This site on a tetratricopeptide repeat-containing protein from Prevotella communis poses a mixed chemical problem. Its helices present aromatic and aliphatic side chains with an aspartate among them, while a neighbouring loop offers both signs of charge and exposed backbone. A binder has to cover the greasy surface without stranding the polar groups around it.

The target sequence: MASIYYIDRIGKYQLACQCAEYAYNMEPDDDLNVYTYACSLYYVGRLDESLSLFLKISSKDINAIAYGEHGEGILYAKALINDSIYMMGVICQDKHQYNEAKEHFMKHLANRRRGQFSDFTKKQVMSHITSITKK

The starting design, a helical minibinder of 64 residues: MSEAERELRLRVLERAREILEEAKRELFELAERAPNPVKARWERVGYVNGAIDDVDEAIDRVRR

Predicted starting complex, target first:
Amino acid sequence: MASIYYIDRIGKYQLACQCAEYAYNMEPDDDLNVYTYACSLYYVGRLDESLSLFLKISSKDINAIAYGEHGEGILYAKALINDSIYMMGVICQDKHQYNEAKEHFMKHLANRRRGQFSDFTKKQVMSHITSITKK
Amino acid sequence: MSEAERELRLRVLERAREILEEAKRELFELAERAPNPVKARWERVGYVNGAIDDVDEAIDRVRR
């Protein structure tokens, strides 16, 4: 609950990260906790730790996420994996690893299917690729 | 397609996109009050992003 109130506030990123870390430590096998903690690590600038956790999510068997102990079905598992791939692209871009970032964004777009959901529009993802290509 | 028809279609599609963005903002605020906001956001905002993607595709086709 507390981390949710602070996600959009720059001055509150450290508190949100503490809350997400606590939830992750209590239930590290809950893939949503891993995702939320990875996001909070990104916003406090701990890029390598964040990238490692998004990689962990994106590498998991989708059925283990969807139907495991904390699973919420295939649509949530697809969103979790594919938005993790998007975030890996963002992190790589922030680290000036542009070839890797572009690969992640293109993989995210290639995985998009009608009826699947994401926090990001295709145009948002394309704008990252366009920005990288200009470099 | 005539230039006037093209302009009308673009205006309608851009207005549709604006309406979807407004709905997305409202659904985002509701999702933030849910017991599991990330999941609620994917359920609500995520589907609206799919509709926005469809409208963006239609806009691109009209502009070709």

Every structure here, and every gain, loss or tie, is estimated by computation rather than measured. Each variant is made from the incumbent, the best design so far, and compared with it. Mutations are always in the binder, and the residues they contact are the target's.

## Variant 1: positions 47 and 53

Two mutations go into the second helix, Y to K at position 47 and D to N at position 53. Y47 rests against the target's F117, while D53 forms a salt bridge with R112, lies against K122 and hydrogen bonds to its backbone.

The variant underperforms in silico by a wide margin, with no reliable pose. Removing a negative charge and adding a positive one near a basic loop is a plausible cause, but the two effects cannot be separated.

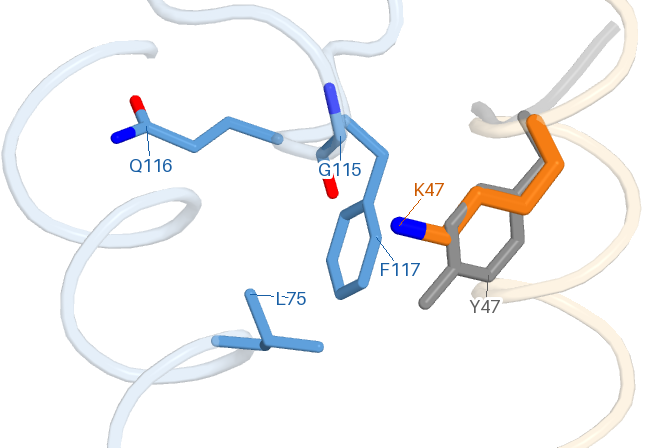
Y to K at position 47, laid onto the incumbent's pose near the target's Q116 and F117, with the old side chain gray, the new one orange and target residues blue. Each close-up shows one of several predicted models, with close polar atoms joined by dashes; some don't hold up in repeat predictions, and the text doesn't count them.

## Variant 2: positions 42 and 47

Next come W to L at position 42 and Y to Q at position 47. W42 nestles among the target's Y35, Y76, A79, L80, F117 and S118 and hydrogen bonds to D83; Y47 also touches F117.

This pair plainly underperforms the incumbent in silico, and its placement is uncertain. Leucine may be too small for the pocket, though the glutamine could contribute.

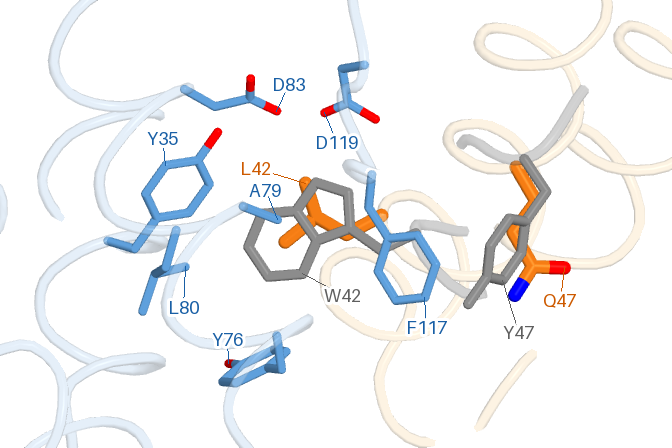
W to L at position 42 and Y to Q at position 47, with the target's Y76, L80, D83 and F117.

## Variant 3: position 50

The mutation is G to N at position 50, where the glycine makes no steady contact.

In silico, the result is essentially a tie, and the incumbent stays. N50 hydrogen bonds to the backbone of the target's Q116, but an exposed bond like this may only repay the cost of displacing water.

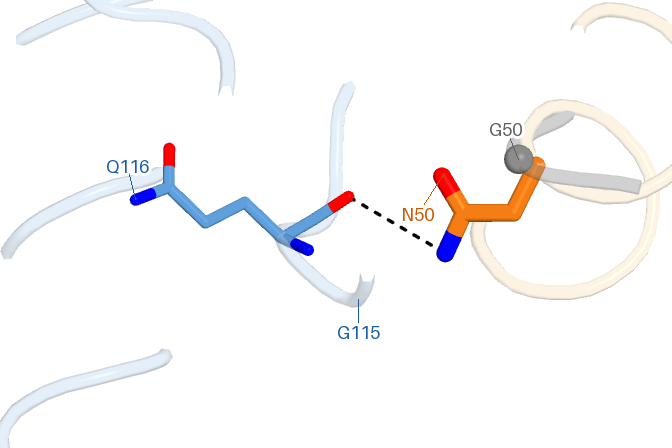
G to N at position 50, beside the target's G115 and Q116.

## Variant 4: positions 52 and 56

I to L at position 52 accompanies D to E at position 56. I52 grazes the target's T121, and D56 lies against K123.

The design clearly underperforms in silico and cannot be placed with confidence. Both mutations preserve chemical character, so shape or reach may matter at one of these positions.

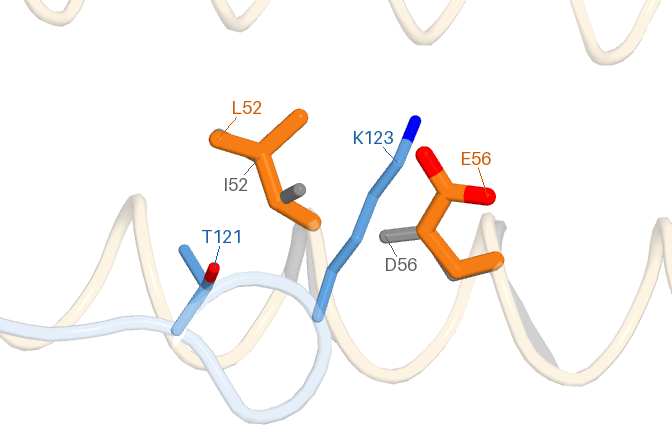
I to L at position 52 and D to E at position 56, near the target's T121 and K123.

## Variant 5: positions 28 and 50

F to R at position 28, in the first helix, is combined with G to N at position 50. Neither old residue holds a steady contact.

The combination outperforms the incumbent in silico, and both mutations carry forward. R28 forms a salt bridge with the target's D119, N50 again bonds to the Q116 backbone, and the binder's W42 now reaches L32. Since N50 alone is neutral, the arginine probably supplies the gain, perhaps with its help.

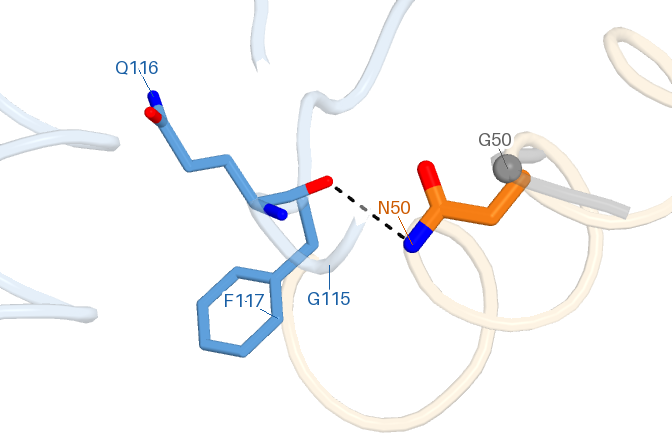
G to N at position 50, with the target's G115, Q116 and F117.

## Variant 6: positions 28 and 39

Here we have R to Y at position 28 and K to F at position 39. R28 pairs with the target's D119, while K39 pairs with E72 and leans on Y76.

In silico this variant underperforms badly, without a dependable pose. Neither aromatic ring can form a salt bridge, which likely leaves both acidic residues less well served.

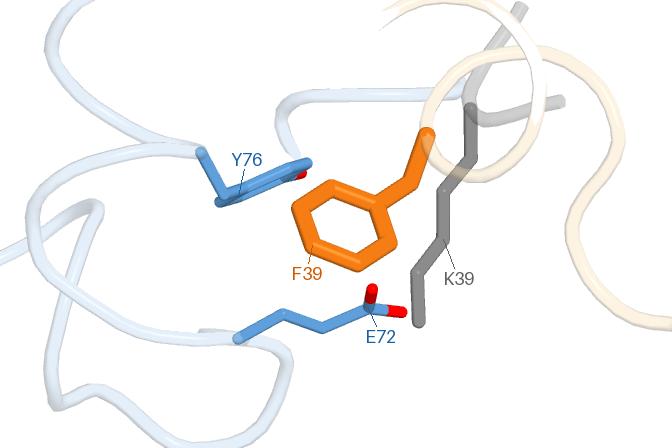
K to F at position 39, next to the target's E72 and Y76.

## Variant 7: position 24

K to E at position 24 reverses a charge on the first helix, where the lysine only brushes the target's T121.

The variant heavily underperforms in silico. E24 makes no steady contact, and the binder's I52 comes off T121, although R28 gains a hydrogen bond to the D119 backbone. These shifts hardly explain the size of the loss; repulsion from D119 is one possibility.

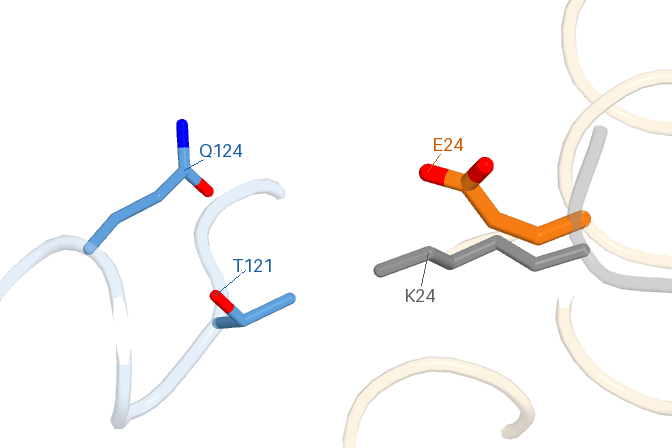
K to E at position 24, near the target's T121 and Q124.

## Variant 8: positions 39 and 41

The mutations are K to S at position 39 and R to N at position 41. K39 bridges to the target's E72 and contacts Y76; R41 lies along D119 and bridges to it.

Together they underperform severely in silico, and no trustworthy pose emerges. Short, neutral side chains presumably lack both the reach and the charge for these carboxylates.

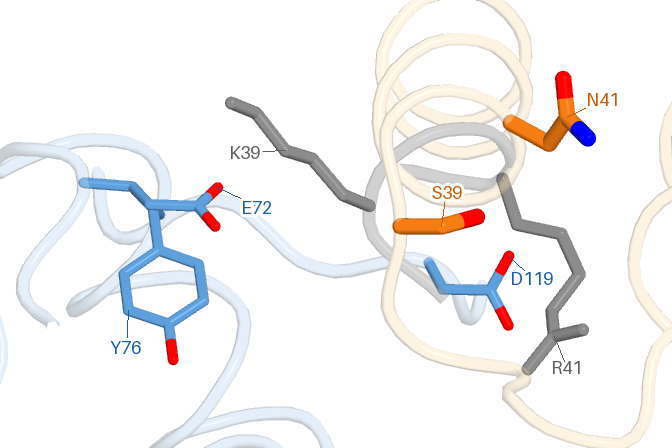
K to S at position 39 and R to N at position 41, with the target's E72, Y76 and D119.

## Variant 9: position 42

W to Y at position 42 changes the pocket residue alone. The tryptophan touches the target's L32, Y35, A79, L80, F117 and S118 and hydrogen bonds to D83.

Tyrosine underperforms it in silico by a long way. Y42 keeps the D83 bond and picks up Y76 and D119, but leaves L32, Y35 and L80, while the binder's E43 loses Y76. Satisfying the hydroxyl may draw the ring away from the nonpolar wall.

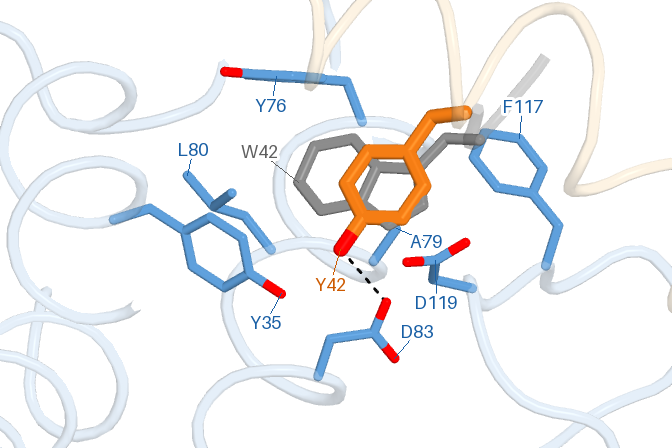
W to Y at position 42, among the target's Y35, Y76, L80, D83 and F117.

## Variant 10: position 56

D to A at position 56 removes a carboxylate that, in this incumbent, only skims the target's K123.

The in silico outcome is a large underperformance, with no settled pose. So light a contact does not account for that, but attraction to the nearby lysines could act without close packing.

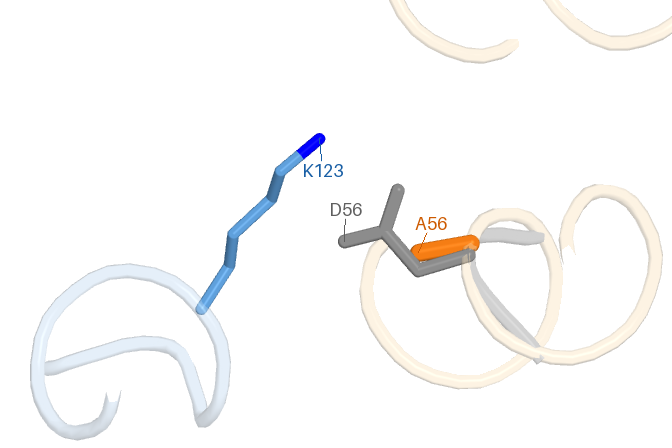
D to A at position 56, laid onto the incumbent's pose beside the target's K123.

## Variant 11: position 28

R to K at position 28 keeps the positive charge of the residue that bridges to the target's D119.

Lysine falls far short, underperforming arginine in silico. K28 scarcely reaches D119, and the binder's R41 loses its packing there. W42 trades L32 for Y76 and D83, and E43 loses its hydrogen bond to Y76. Arginine's longer reach and forked guanidinium group seem to matter beyond charge.

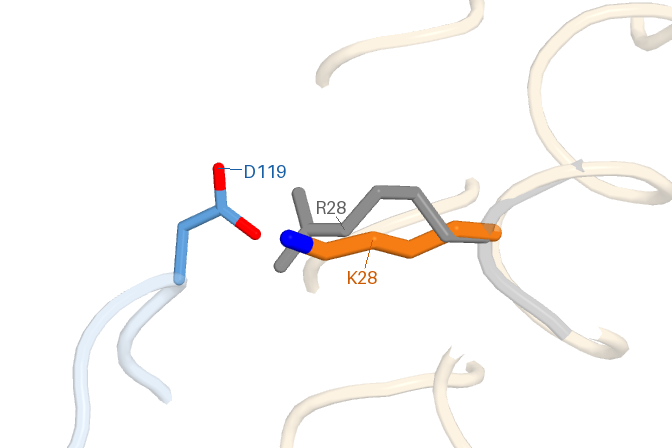
R to K at position 28, with the target's D119.

## Variant 12: positions 24 and 43

K to R at position 24 is paired with E to V at position 43. K24 grazes the target's T121, while E43 rests on Y76 and hydrogen bonds to it.

The incumbent stays, as this variant greatly underperforms in silico and has no credible pose. Valine cannot make the hydrogen bond and is less at home in a helix, but the arginine may share responsibility.

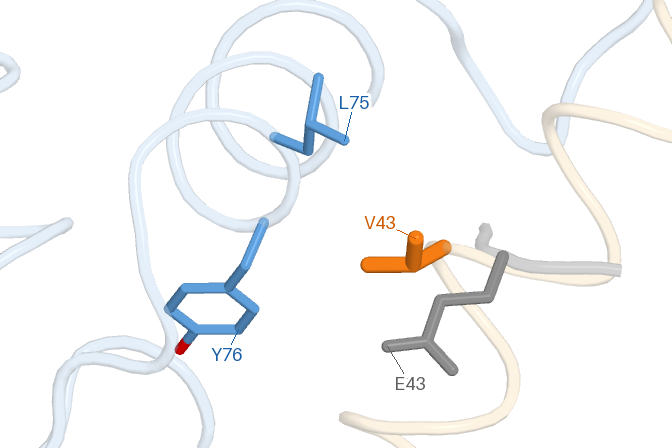
E to V at position 43, beside the target's L75 and Y76.

## Variant 13: position 45

V to M at position 45 lengthens a side chain that just touches the target's D119.

It underperforms markedly in silico. M45 merely brushes S118 and D119. The binder's W42 gains packing on D83 but loses F117, R41 stops packing on D119, and N50 loses its bond to Q116. The extra length probably nudges the loop away.

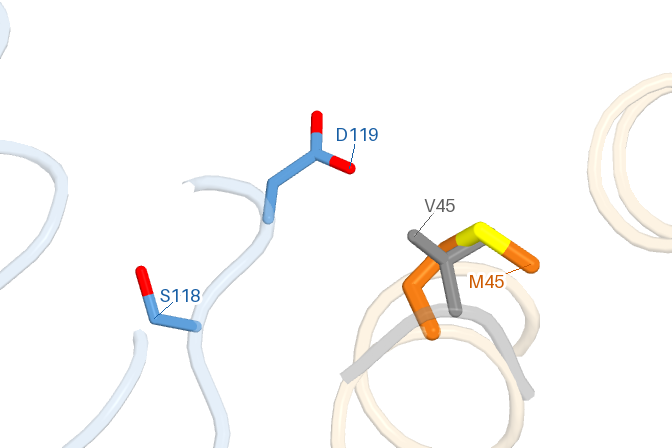
V to M at position 45, near the target's S118 and D119.

## Variant 14: positions 42 and 44

This variant carries W to F at position 42 and R to T at position 44. W42 fills the pocket and bonds to the target's D83, while R44 has no steady partner.

It outperforms the incumbent in silico and takes its place. F42 sits against Y76, A79, L80 and F117, and T44 makes no steady contact. The D83 bond and the binder's E43 contacts with Y76 disappear, so neither looks essential. Unlike tyrosine, phenylalanine keeps L80 and has no hydroxyl to satisfy, which may suit the pocket, though the gain cannot be assigned to either mutation alone.

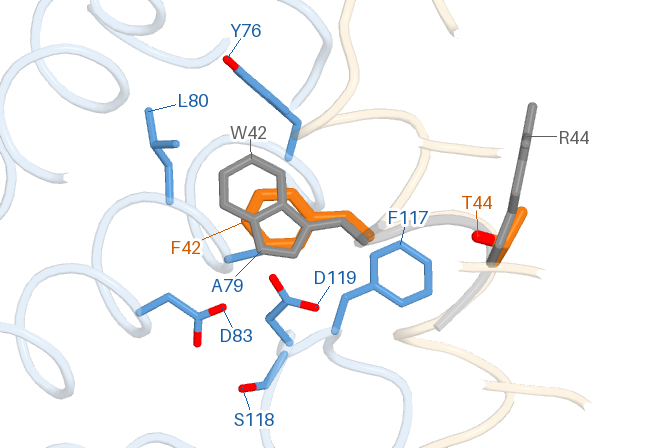
W to F at position 42 and R to T at position 44, with the target's Y76, A79, L80 and F117.

## Variant 15: positions 49 and 52

N to E at position 49 comes with I to L at position 52. N49 hydrogen bonds to the backbone of the target's S118 and D119, and both binder residues contact T121.

A steep underperformance follows in silico, with the pose unresolved. Glutamate cannot donate hydrogen bonds as the amide can, and may repel D119. The leucine, also present in variant 4, remains a suspect.

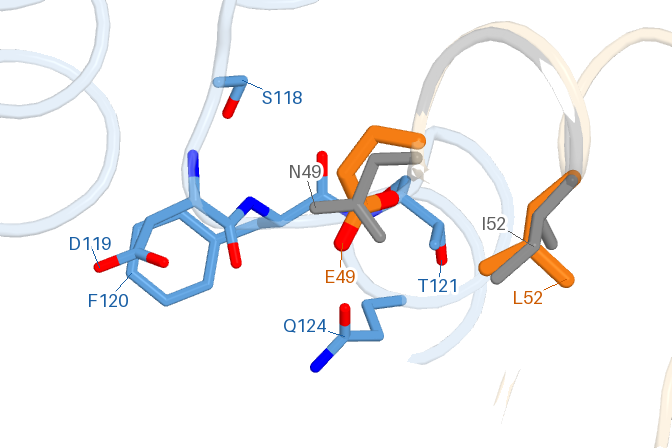
N to E at position 49 and I to L at position 52, laid onto the incumbent's pose by the target's S118, D119 and T121.

## Variant 16: positions 45 and 56

Now V to N at position 45 joins D to Y at position 56. V45 skims the target's D119, and D56 lies against K123, here forming a salt bridge.

The pair underperforms by a large margin in silico. Yet N45 hydrogen bonds to D119, Y56 still touches K123, and the binder's F42 adds contacts with D83 and D119. The lost salt bridge may outweigh these additions, although the asparagine could also be costly.

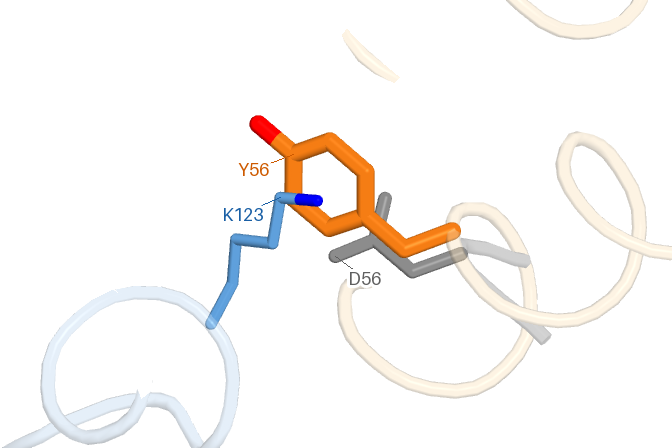
D to Y at position 56, beside the target's K123.

## Variant 17: position 47

Y to T at position 47 shortens the side chain resting on the target's F117.

Threonine outperforms tyrosine in silico and is carried forward. T47 hardly touches F117, so contacts do not explain the gain. A compact residue may leave the loop more room, and the earlier losses with lysine and glutamine may reflect their length or their accompanying mutations.

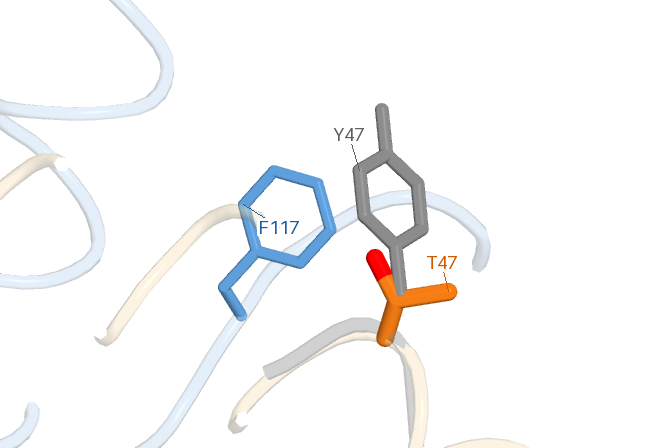
Y to T at position 47, next to the target's F117.

## Variant 18: positions 38 and 56

V to S at position 38 is made alongside D to V at position 56. V38 covers the target's L32 and Y35, and D56 contacts K123.

In silico the variant strongly underperforms, and its pose is indeterminate. Serine offers little nonpolar surface and valine has no charge for the lysine, so either could be responsible.

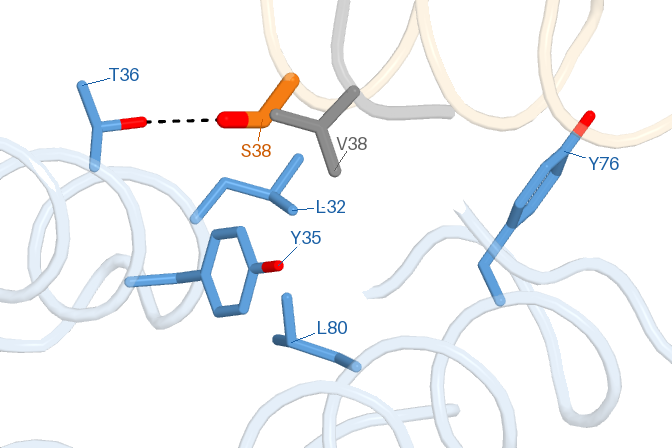
V to S at position 38, among the target's L32, Y35 and Y76.

## What the target asks of a binder

The best design is variant 17, which far outperforms the start in silico and has a confidently predicted interface. It carries R28, F42, T44, T47 and N50.

Its sequence: MSEAERELRLRVLERAREILEEAKRELRELAERAPNPVKARFETVGTVNNAIDDVDEAIDRVRR

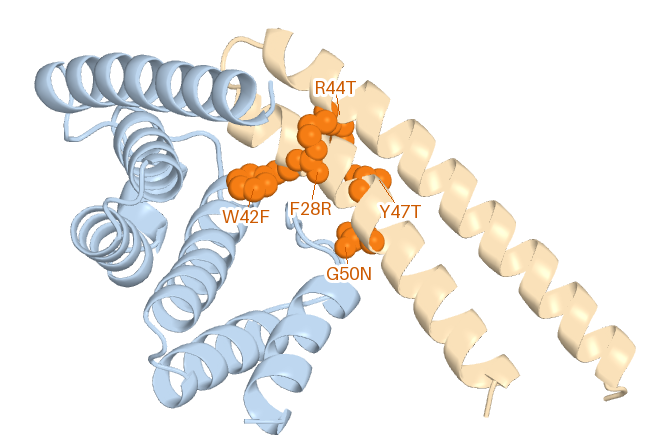
The final complex, with the target pale blue, the binder pale orange and side chains that differ from the start as orange spheres.

The predictions favor a nonpolar centre: phenylalanine at binder position 42 against the target's Y76, A79, L80 and F117, with V38 covering L32 and Y35. Around it they favor matched charges, with the binder's R28 and R41 on D119, K39 on E72, D53 on R112 and D56 near K123. Along the target's loop, the binder's N49 and N50 bond to backbone and I52 rests on T121. Support is firmest for R28 and D56, each changed on its own; several others are tested only in pairs.

The predictions also favor modest side chains beside the loop, valine at 45 and threonine at 47. They argue against tyrosine at 42, lysine at 28, glutamate at 24, methionine at 45 and removing the aspartate at 56. An added hydrogen bond does not by itself promise stronger predicted binding.